How does a small protein grip a surface where oily rings sit among charged side chains and exposed backbone? Covering the rings is favorable, but every polar group buried along the way needs a new partner in place of water. That is the problem facing a 65-residue minibinder at this site on a carboxymuconolactone decarboxylase family protein from Microbacterium. The structures and binding outcomes here are all computed predictions, not measurements.

Target sequence: MTTRLNRIDSADLIGAAAELYSRYTTGERAKPGASFSLITADGQLTGPPATWMLNPDLGLRMEQLGYGVRFELTLSPRYREIVILMVAEREDSPFERYAHHQAARQAGLTFDEIAMLDAGDFMGVDEREQVLITTTKAIFACGALTAAEWDAAEKLLGRSAILEIVTLVGWYRLMALQLRVFEIEPPS

Starting binder: MRRKSPYTPEEILEKAAEYAAEYNRIRSETEDPNSPAVRRIRRKLREIHEDGIASGVSLWPVFGF

The two are predicted to dock like this:
């Protein structure tokens, strides 16, 4: 357990803190299909939501943004997971790799494609995926798109998808920073 | 106004897992992100997410981030 977070006694939680804690812990034990674990054996939160307990009102807003990022994109689940694993590789985030390997499989990525994404070597299976990948890399490199990069992305993916790629990059980099600054490691 | 859930915590988790898998399947079957099928499954996901909130049930283990 990191020394940079408060230890939680769940019996003492009230209000927004109790709500946020319950949103990430109650279903932990229940079902096949869970893609990762957010609770330790002694009942502590882990992952980015563990840092959100330091400001639960803000944390509840981040939970809502996570919902939108999960289910309200025009990007397909496959394209979403491609971008997420590219962020995980770029940020060297073991937690995000841990959390997203099963989700990537469920979104239709093969084990070989995931291995290539982990290595930074995935080239995409068609022109649209190539543009998805080059757009994501341009955002990493420059924080911007040139006119030519914009035109290619707009033509093959569309303006909504460009917003969503920016949002995925920013969101998963934010969570990678939270994990790193607070020294949160994936479960063993 | 947030409604009370008609489901138990276990039923909410089962439905959330089912709907998340159905969302992935529907999105693989069409390129239109706003097709009637996508809109319908998003509505189910939104409703079950609200049910989880109302019942204090974490859905993120089965939704995936």
């Amino acid at each position: 357990m990191t020394t940079r977070l408060n230890r939680i006694d769940s019996a003492d939680l009230i209000g927004a803190a109790a709500e946020l804690y319950s949103r990430y812990t109650t279903g932990e034990r229940a079902k096949p299909g869970a893609s990762f674990s957010l609770i330790t054996a002694d009942g502590q939160l882990t992952g980015p939501p563990a840092t959100w307990m330091l400001n639960p009102d803000l944390g509840l807003r981040m939970e809502q943004l996570g919902y939108g990022v999960r289910f309200e994109l025009t990007l397909s689940p496959r394209y979403r997971e491609i971008v997420i694993l590219m962020v995980a590789e770029r940020e060297d985030s073991p937690f995000e790799r841990y959390a997203h390997h099963q989700a990537a499989r469920q979104a239709g990525l093969t084990f070989d494609e995931i291995a290539m994404l982990d290595a930074g070597d995935f080239m995409g299976v068609d022109e649209r995926e190539q543009v998805l990948i080059t757009t994501t890399k341009a955002i990493f490199a420059c924080g911007a798109l040139t006119a030519a990069e914009w035109d290619a992305a707009e033509k093959l993916l569309g303006r909504s998808a460009i917003l969503e790629i920016v949002t995925l990059v920013g969101w998963y980099r934010l969570m990678a920073l939270q994990l790193r600054v607070f020294e949160i490691e994936p479960p063993s | 106004m947030r409604r009370k859930s008609p489901y138990t915590p276990e039923e909410i988790l089962e439905k959330a897992a089912e709907y998340a898998a159905e969302y992935n399947r529907i999105r693989s079957e069409t390129e239109d992100p706003n097709s009637p099928a996508v809109r319908r499954i998003r509505r189910k996901l939104r409703e079950i997410h609200e049910d989880g909130i109302a019942s204090g049930v974490s859905l993120w283990p089965v939704f995936g981030f």

Each candidate mutates the parent, meaning the best binder so far, and is compared with it.

## Candidate 1: His49Arg

The binder's His49, in its second helix, hydrogen-bonds to target Glu63 and rests against Tyr67. What does arginine do here?

Result: Predicted binding is improved, and this becomes the parent. Arg49 keeps the ring contact and forms a salt bridge with target Glu63, despite approaching the target's like-charged Arg23. Charge pairing may help, though so might simply removing histidine.

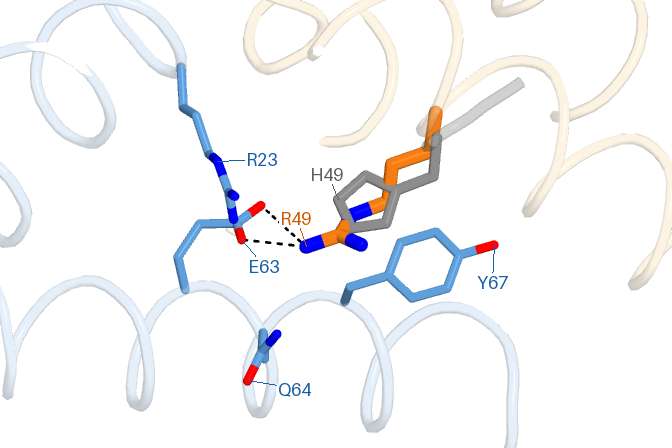
His49Arg, with the old side chain gray, the new one orange, and target Arg23, Glu63 and Tyr67 blue. Dashes in these pictures mark polar contacts in a single prediction; some don't hold up in repeat predictions, and the text doesn't count them.

## Candidate 2: Arg42Lys and Gly56Lys

Binder Arg42 hydrogen-bonds to the target backbone at Phe71 and Leu73, while binder Gly56 makes a backbone hydrogen bond to target Thr26. What if both become lysine?

Result: The pair comes out behind in the prediction. Those bonds disappear, Lys42 forms a salt bridge with target Glu72, and Lys56 meets target Ser22. Neither mutation can be blamed alone.

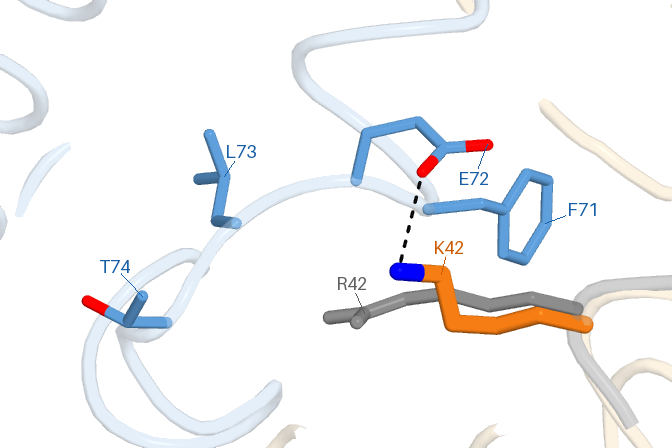
Arg42Lys beside target Phe71, Glu72 and Leu73.

## Candidate 3: Pro33Ala

Pro33, in the loop between the binder's helices, lies against target Thr74. Can alanine stand in?

Result: The modelled interface deteriorates sharply. Alanine still touches target Thr74, so contacts do not explain the drop. Proline's ring may hold the loop in shape.

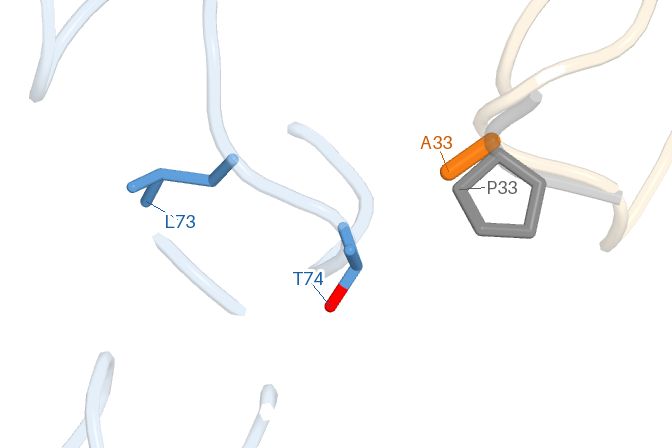
Pro33Ala beside target Leu73 and Thr74.

## Candidate 4: Arg27His and Phe65Val

Arg27, in the binder's first helix, hydrogen-bonds to the target backbone from Leu73 to Leu75. The binder's terminal Phe65 nestles among target Leu38, Pro48, Phe95 and Met175. How do histidine and valine compare?

Result: Predicted binding is greatly reduced. His27 touches target Ser76 and Pro77 without the backbone bonds, and Val65 trades its hydrophobic neighbors for target Pro49. An underfilled pocket is one plausible cause.

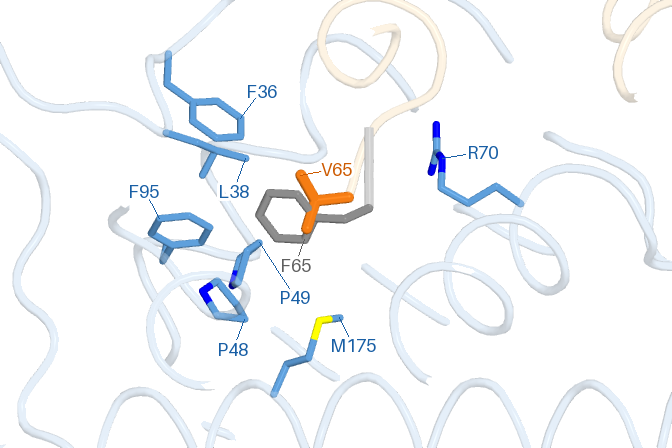
Phe65Val among target Leu38, Pro48, Pro49, Phe95 and Met175.

## Candidate 5: Asn24Leu and Phe63Tyr

Binder Asn24 touches target Pro77 and hydrogen-bonds to the backbone of Gln106. Phe63, in the binder's tail, lies against target Tyr67 and Phe71. What if the first turns nonpolar and the second gains a hydroxyl?

Result: This candidate is far inferior by the score. Leu24 loses the hydrogen bond, while Tyr63 keeps its ring contacts but loses a backbone bond to target Arg70. Either loss could matter.

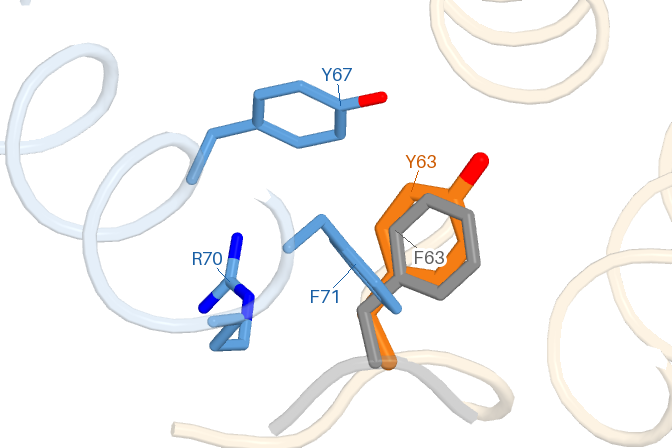
Phe63Tyr beside target Tyr67, Arg70 and Phe71.

## Candidate 6: Ile53Gln

Ile53, in the binder's second helix, leans on target Arg23. Does polar glutamine suit that charged neighbor?

Result: Predicted binding is reduced. Gln53 hardly reaches the arginine, whose hydrocarbon stem may prefer a nonpolar partner.

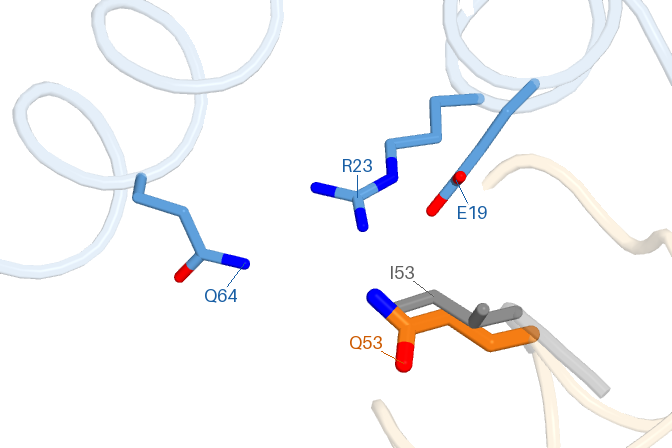
Ile53Gln near target Glu19, Arg23 and Gln64.

## Candidate 7: Leu45Phe and Arg46Gln

In the same helix, Leu45 touches target Phe71, and Arg46 forms a salt bridge with target Glu72. What follows from adding a ring and removing a charge?

Result: The candidate falls far behind in the prediction. Gln46 loses the salt bridge, and although Phe45 touches target Phe71, binder Ala20 and Tyr23 no longer do. Crowding, lost charge pairing or both may be responsible.

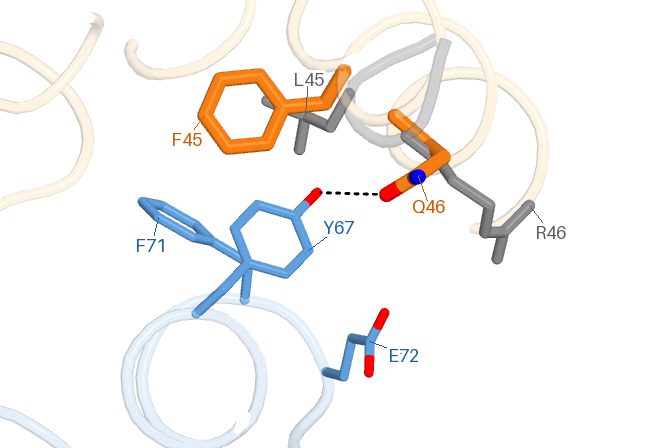
Leu45Phe and Arg46Gln beside target Tyr67, Phe71 and Glu72.

## Candidate 8: Arg27Met and Arg42Lys

Both binder arginines hydrogen-bond to the target backbone around Leu73. How do methionine and lysine fare in their place?

Result: The modelled interface improves, and both mutations join His49Arg in the parent. Met27 lies against target Thr74 and Pro77, while Lys42 retains the bond to target Leu73. Nonpolar packing may make up for the lost hydrogen bonds, though the credit belongs to the pair.

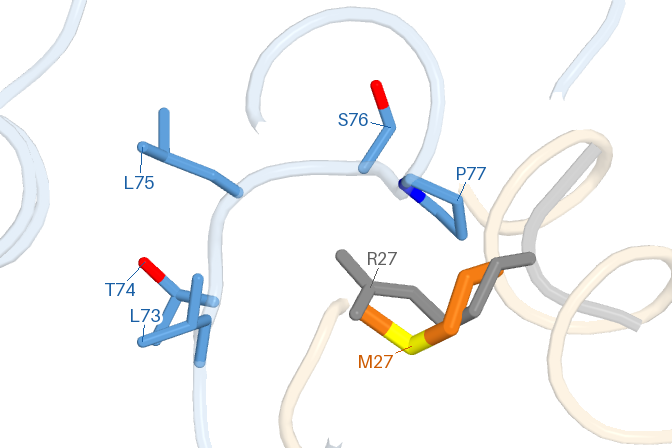
Arg27Met along target Leu73 to Pro77.

## Candidate 9: Met27Phe and Phe63Gln

Binder Met27 now touches target Thr74 and Pro77, and binder Phe63 meets target Tyr67 and Phe71. What if one position gains a ring and the other gives one up?

Result: Predicted binding is much reduced. Phe27 shifts to target Ser76 and Pro77. Gln63 stays beside the rings but loses the backbone bond to target Arg70. Either a stiffer side chain or a polar one among aromatics could fit poorly.

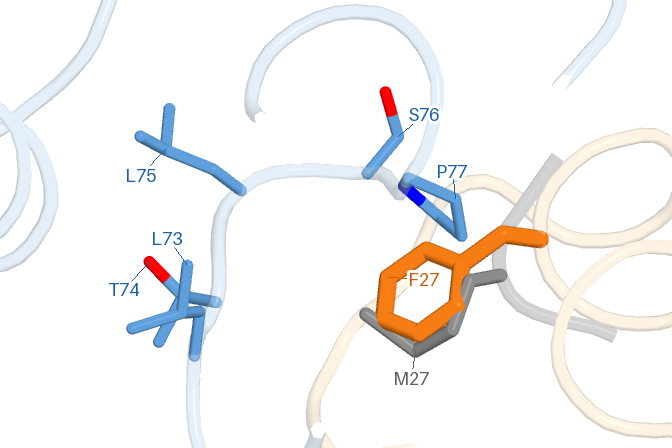
Met27Phe beside target Thr74, Ser76 and Pro77.

## Candidate 10: Tyr23Trp

Tyr23, in the binder's first helix, spans target Phe71 and Pro77. How does a larger aromatic do?

Result: Tryptophan is inferior by the score. It keeps only the Phe71 contact, and binder Asn24 and Lys42 lose their bonds to the target backbone, suggesting that its bulk disturbs its neighbors.

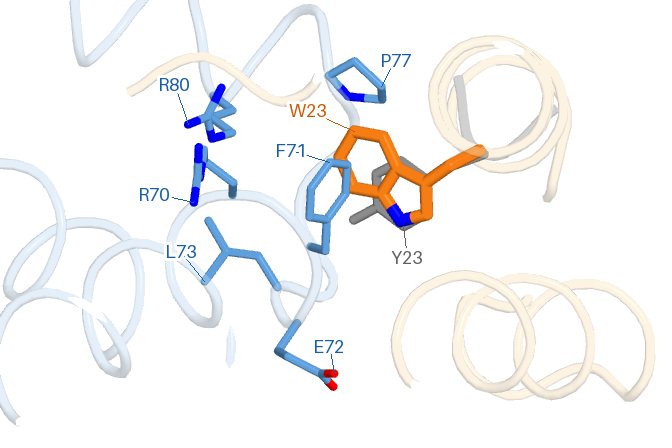
Tyr23Trp near target Phe71, Leu73 and Pro77.

## Candidate 11: Lys42Arg and Phe65Tyr

Binder Lys42 bonds to the backbone of target Leu73, and binder Phe65 sits among target Phe36, Leu38, Pro48 and Phe95. What comes of restoring arginine and adding a hydroxyl to the ring?

Result: The modelled interface deteriorates. Arg42 regains its bond to target Phe71, while Tyr65 leaves target Leu38 and reaches Ala99 and Met175. Burying a hydroxyl may be costly, but its effect is not isolated.

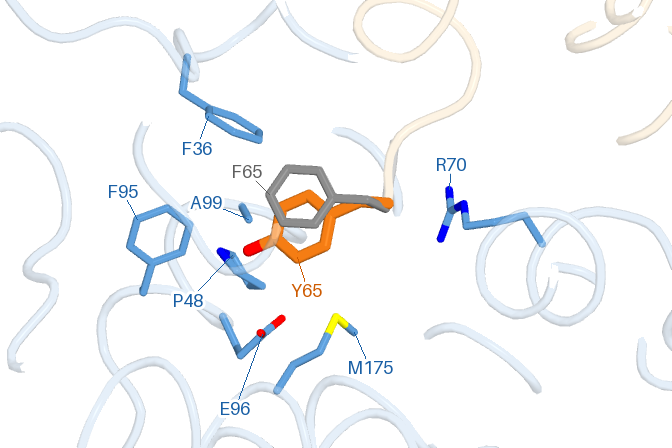
Phe65Tyr among target Phe36, Pro48, Phe95, Ala99 and Met175.

## Candidate 12: Arg49Val

Binder Arg49 pairs with target Glu63, touches Tyr67 and sits near Arg23. What happens with small, uncharged valine?

Result: Predicted binding is essentially unchanged, and the parent stays. Val49 keeps the Tyr67 contact, and the binder shifts, bringing its first helix against target Thr26 and Ala30. These contacts and relief from charge repulsion may offset the missing salt bridge.

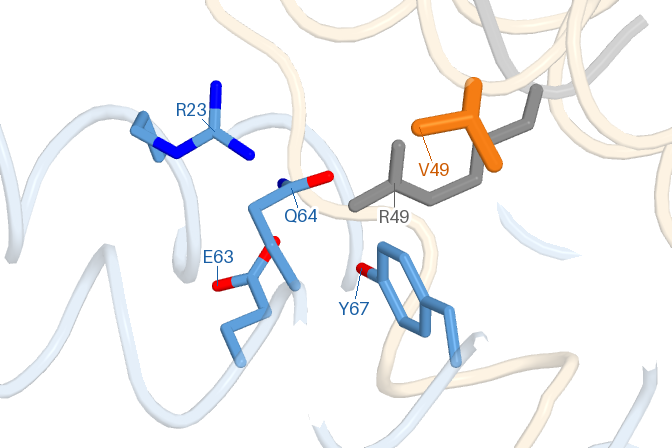
Arg49Val near target Arg23, Glu63 and Tyr67.

## Candidate 13: Gly64Leu

Gly64, in the binder's tail, only grazes target Arg70. What does a leucine side chain change?

Result: It comes out far behind in the prediction. Leu64 gains packing and a backbone hydrogen bond with target Arg70, but binder Trp60 loses its bond to target Tyr24. The tail may need glycine's backbone freedom.

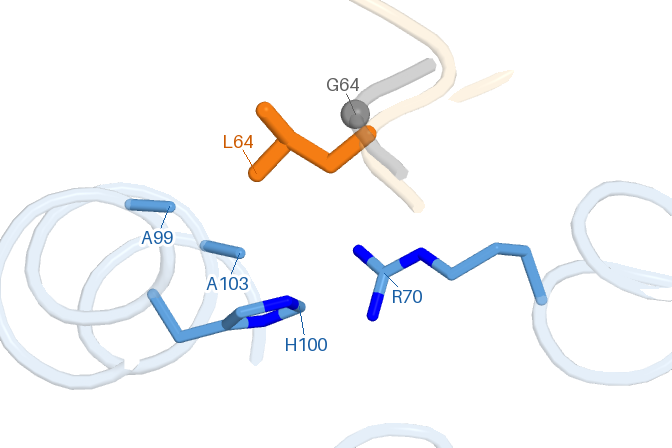
Gly64Leu near target Arg70, Ala99, His100 and Ala103.

## Candidate 14: Pro33Ala and Ile53Leu

Binder Pro33 touches target Thr74, and binder Ile53 touches target Arg23. How do alanine and leucine perform together?

Result: Predicted binding is reduced. Both contacts survive, so they offer little explanation. Losing proline is a likely contributor, given its effect alone in an earlier parent.

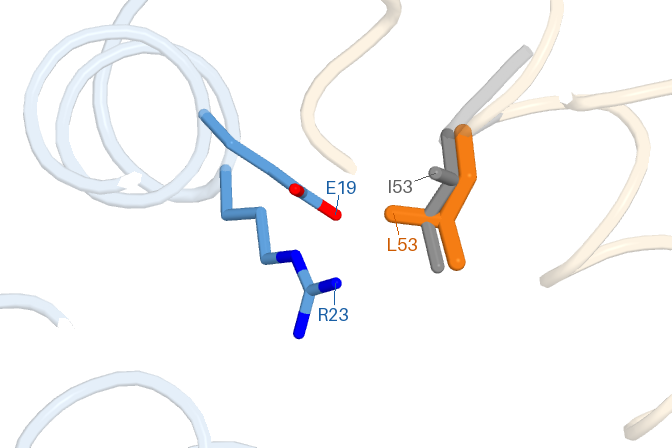
Ile53Leu beside target Glu19 and Arg23.

## Candidate 15: Met27Leu and Leu45Trp

Binder Met27 rests on target Thr74 and Pro77, and binder Leu45 on target Phe71. What do differently shaped hydrophobic side chains bring?

Result: The candidate is far inferior by the score. The binder cannot be placed reliably, so there are no contacts to explain why.

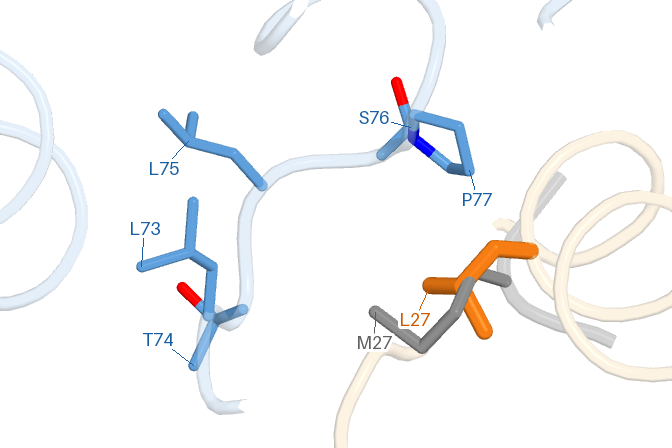
Met27Leu with target Leu73 to Pro77.

## Candidate 16: Gly56Lys

Gly56, just past the binder's second helix, has no consistent target contact in this parent. What does lysine do on its own?

Result: Predicted binding is improved, and the mutation is kept. Lys56 lies against target Ser22, probably adding useful surface. Unlike in candidate 2, glycine has no hydrogen bond to give up, which may help explain the different outcome.

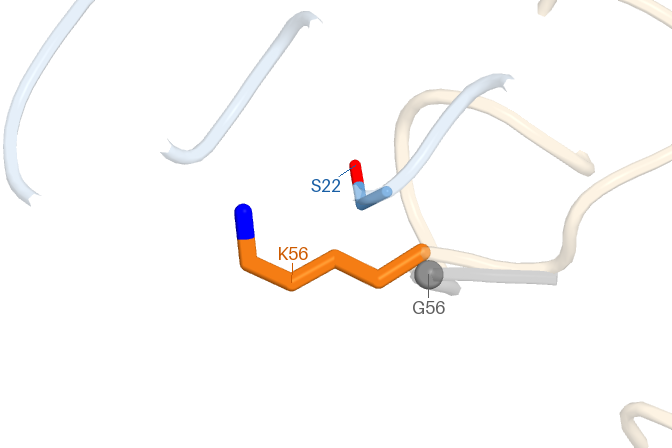
Gly56Lys beside target Ser22.

## The best design

Candidate 16 is the best overall, carrying Arg27Met, Arg42Lys, His49Arg and Gly56Lys. It comes out far ahead of the start in the prediction, with a confidently modelled interface.

Final binder: MRRKSPYTPEEILEKAAEYAAEYNRIMSETEDPNSPAVRRIKRKLREIREDGIASKVSLWPVFGF

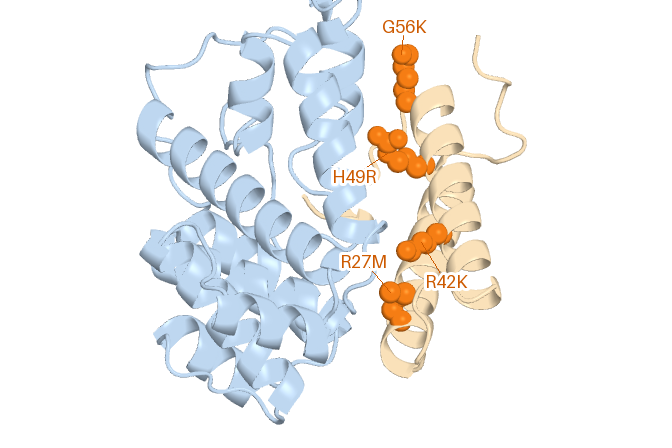
The final complex, with the target pale blue, the binder pale orange and the mutated side chains as orange spheres.

## What this target wants

The predictions favor nonpolar contact in two regions. Binder Ala20, Tyr23, Leu45 and Phe63 surround target Phe71, while binder Trp60 and Phe65 cover the patch around target Phe36 and Leu38. Phenylalanine is the best-supported choice at 63 and 65, as is leucine at 45, although their replacements came only in pairs.

Around these regions, the favored binder combines flexible Met27 with Lys42, and keeps Asn24 for a hydrogen bond and Arg46 for a salt bridge. It has a nonpolar isoleucine at 53 and, in this background, a long lysine at 56. Position 49 accepts arginine or valine, so its salt bridge appears optional.

The predictions argue against replacing binder Pro33 or Gly64, which probably shape the loops, and against adding bulk around target Phe71. Extra hydrogen bonds or contacts do not by themselves improve predicted binding.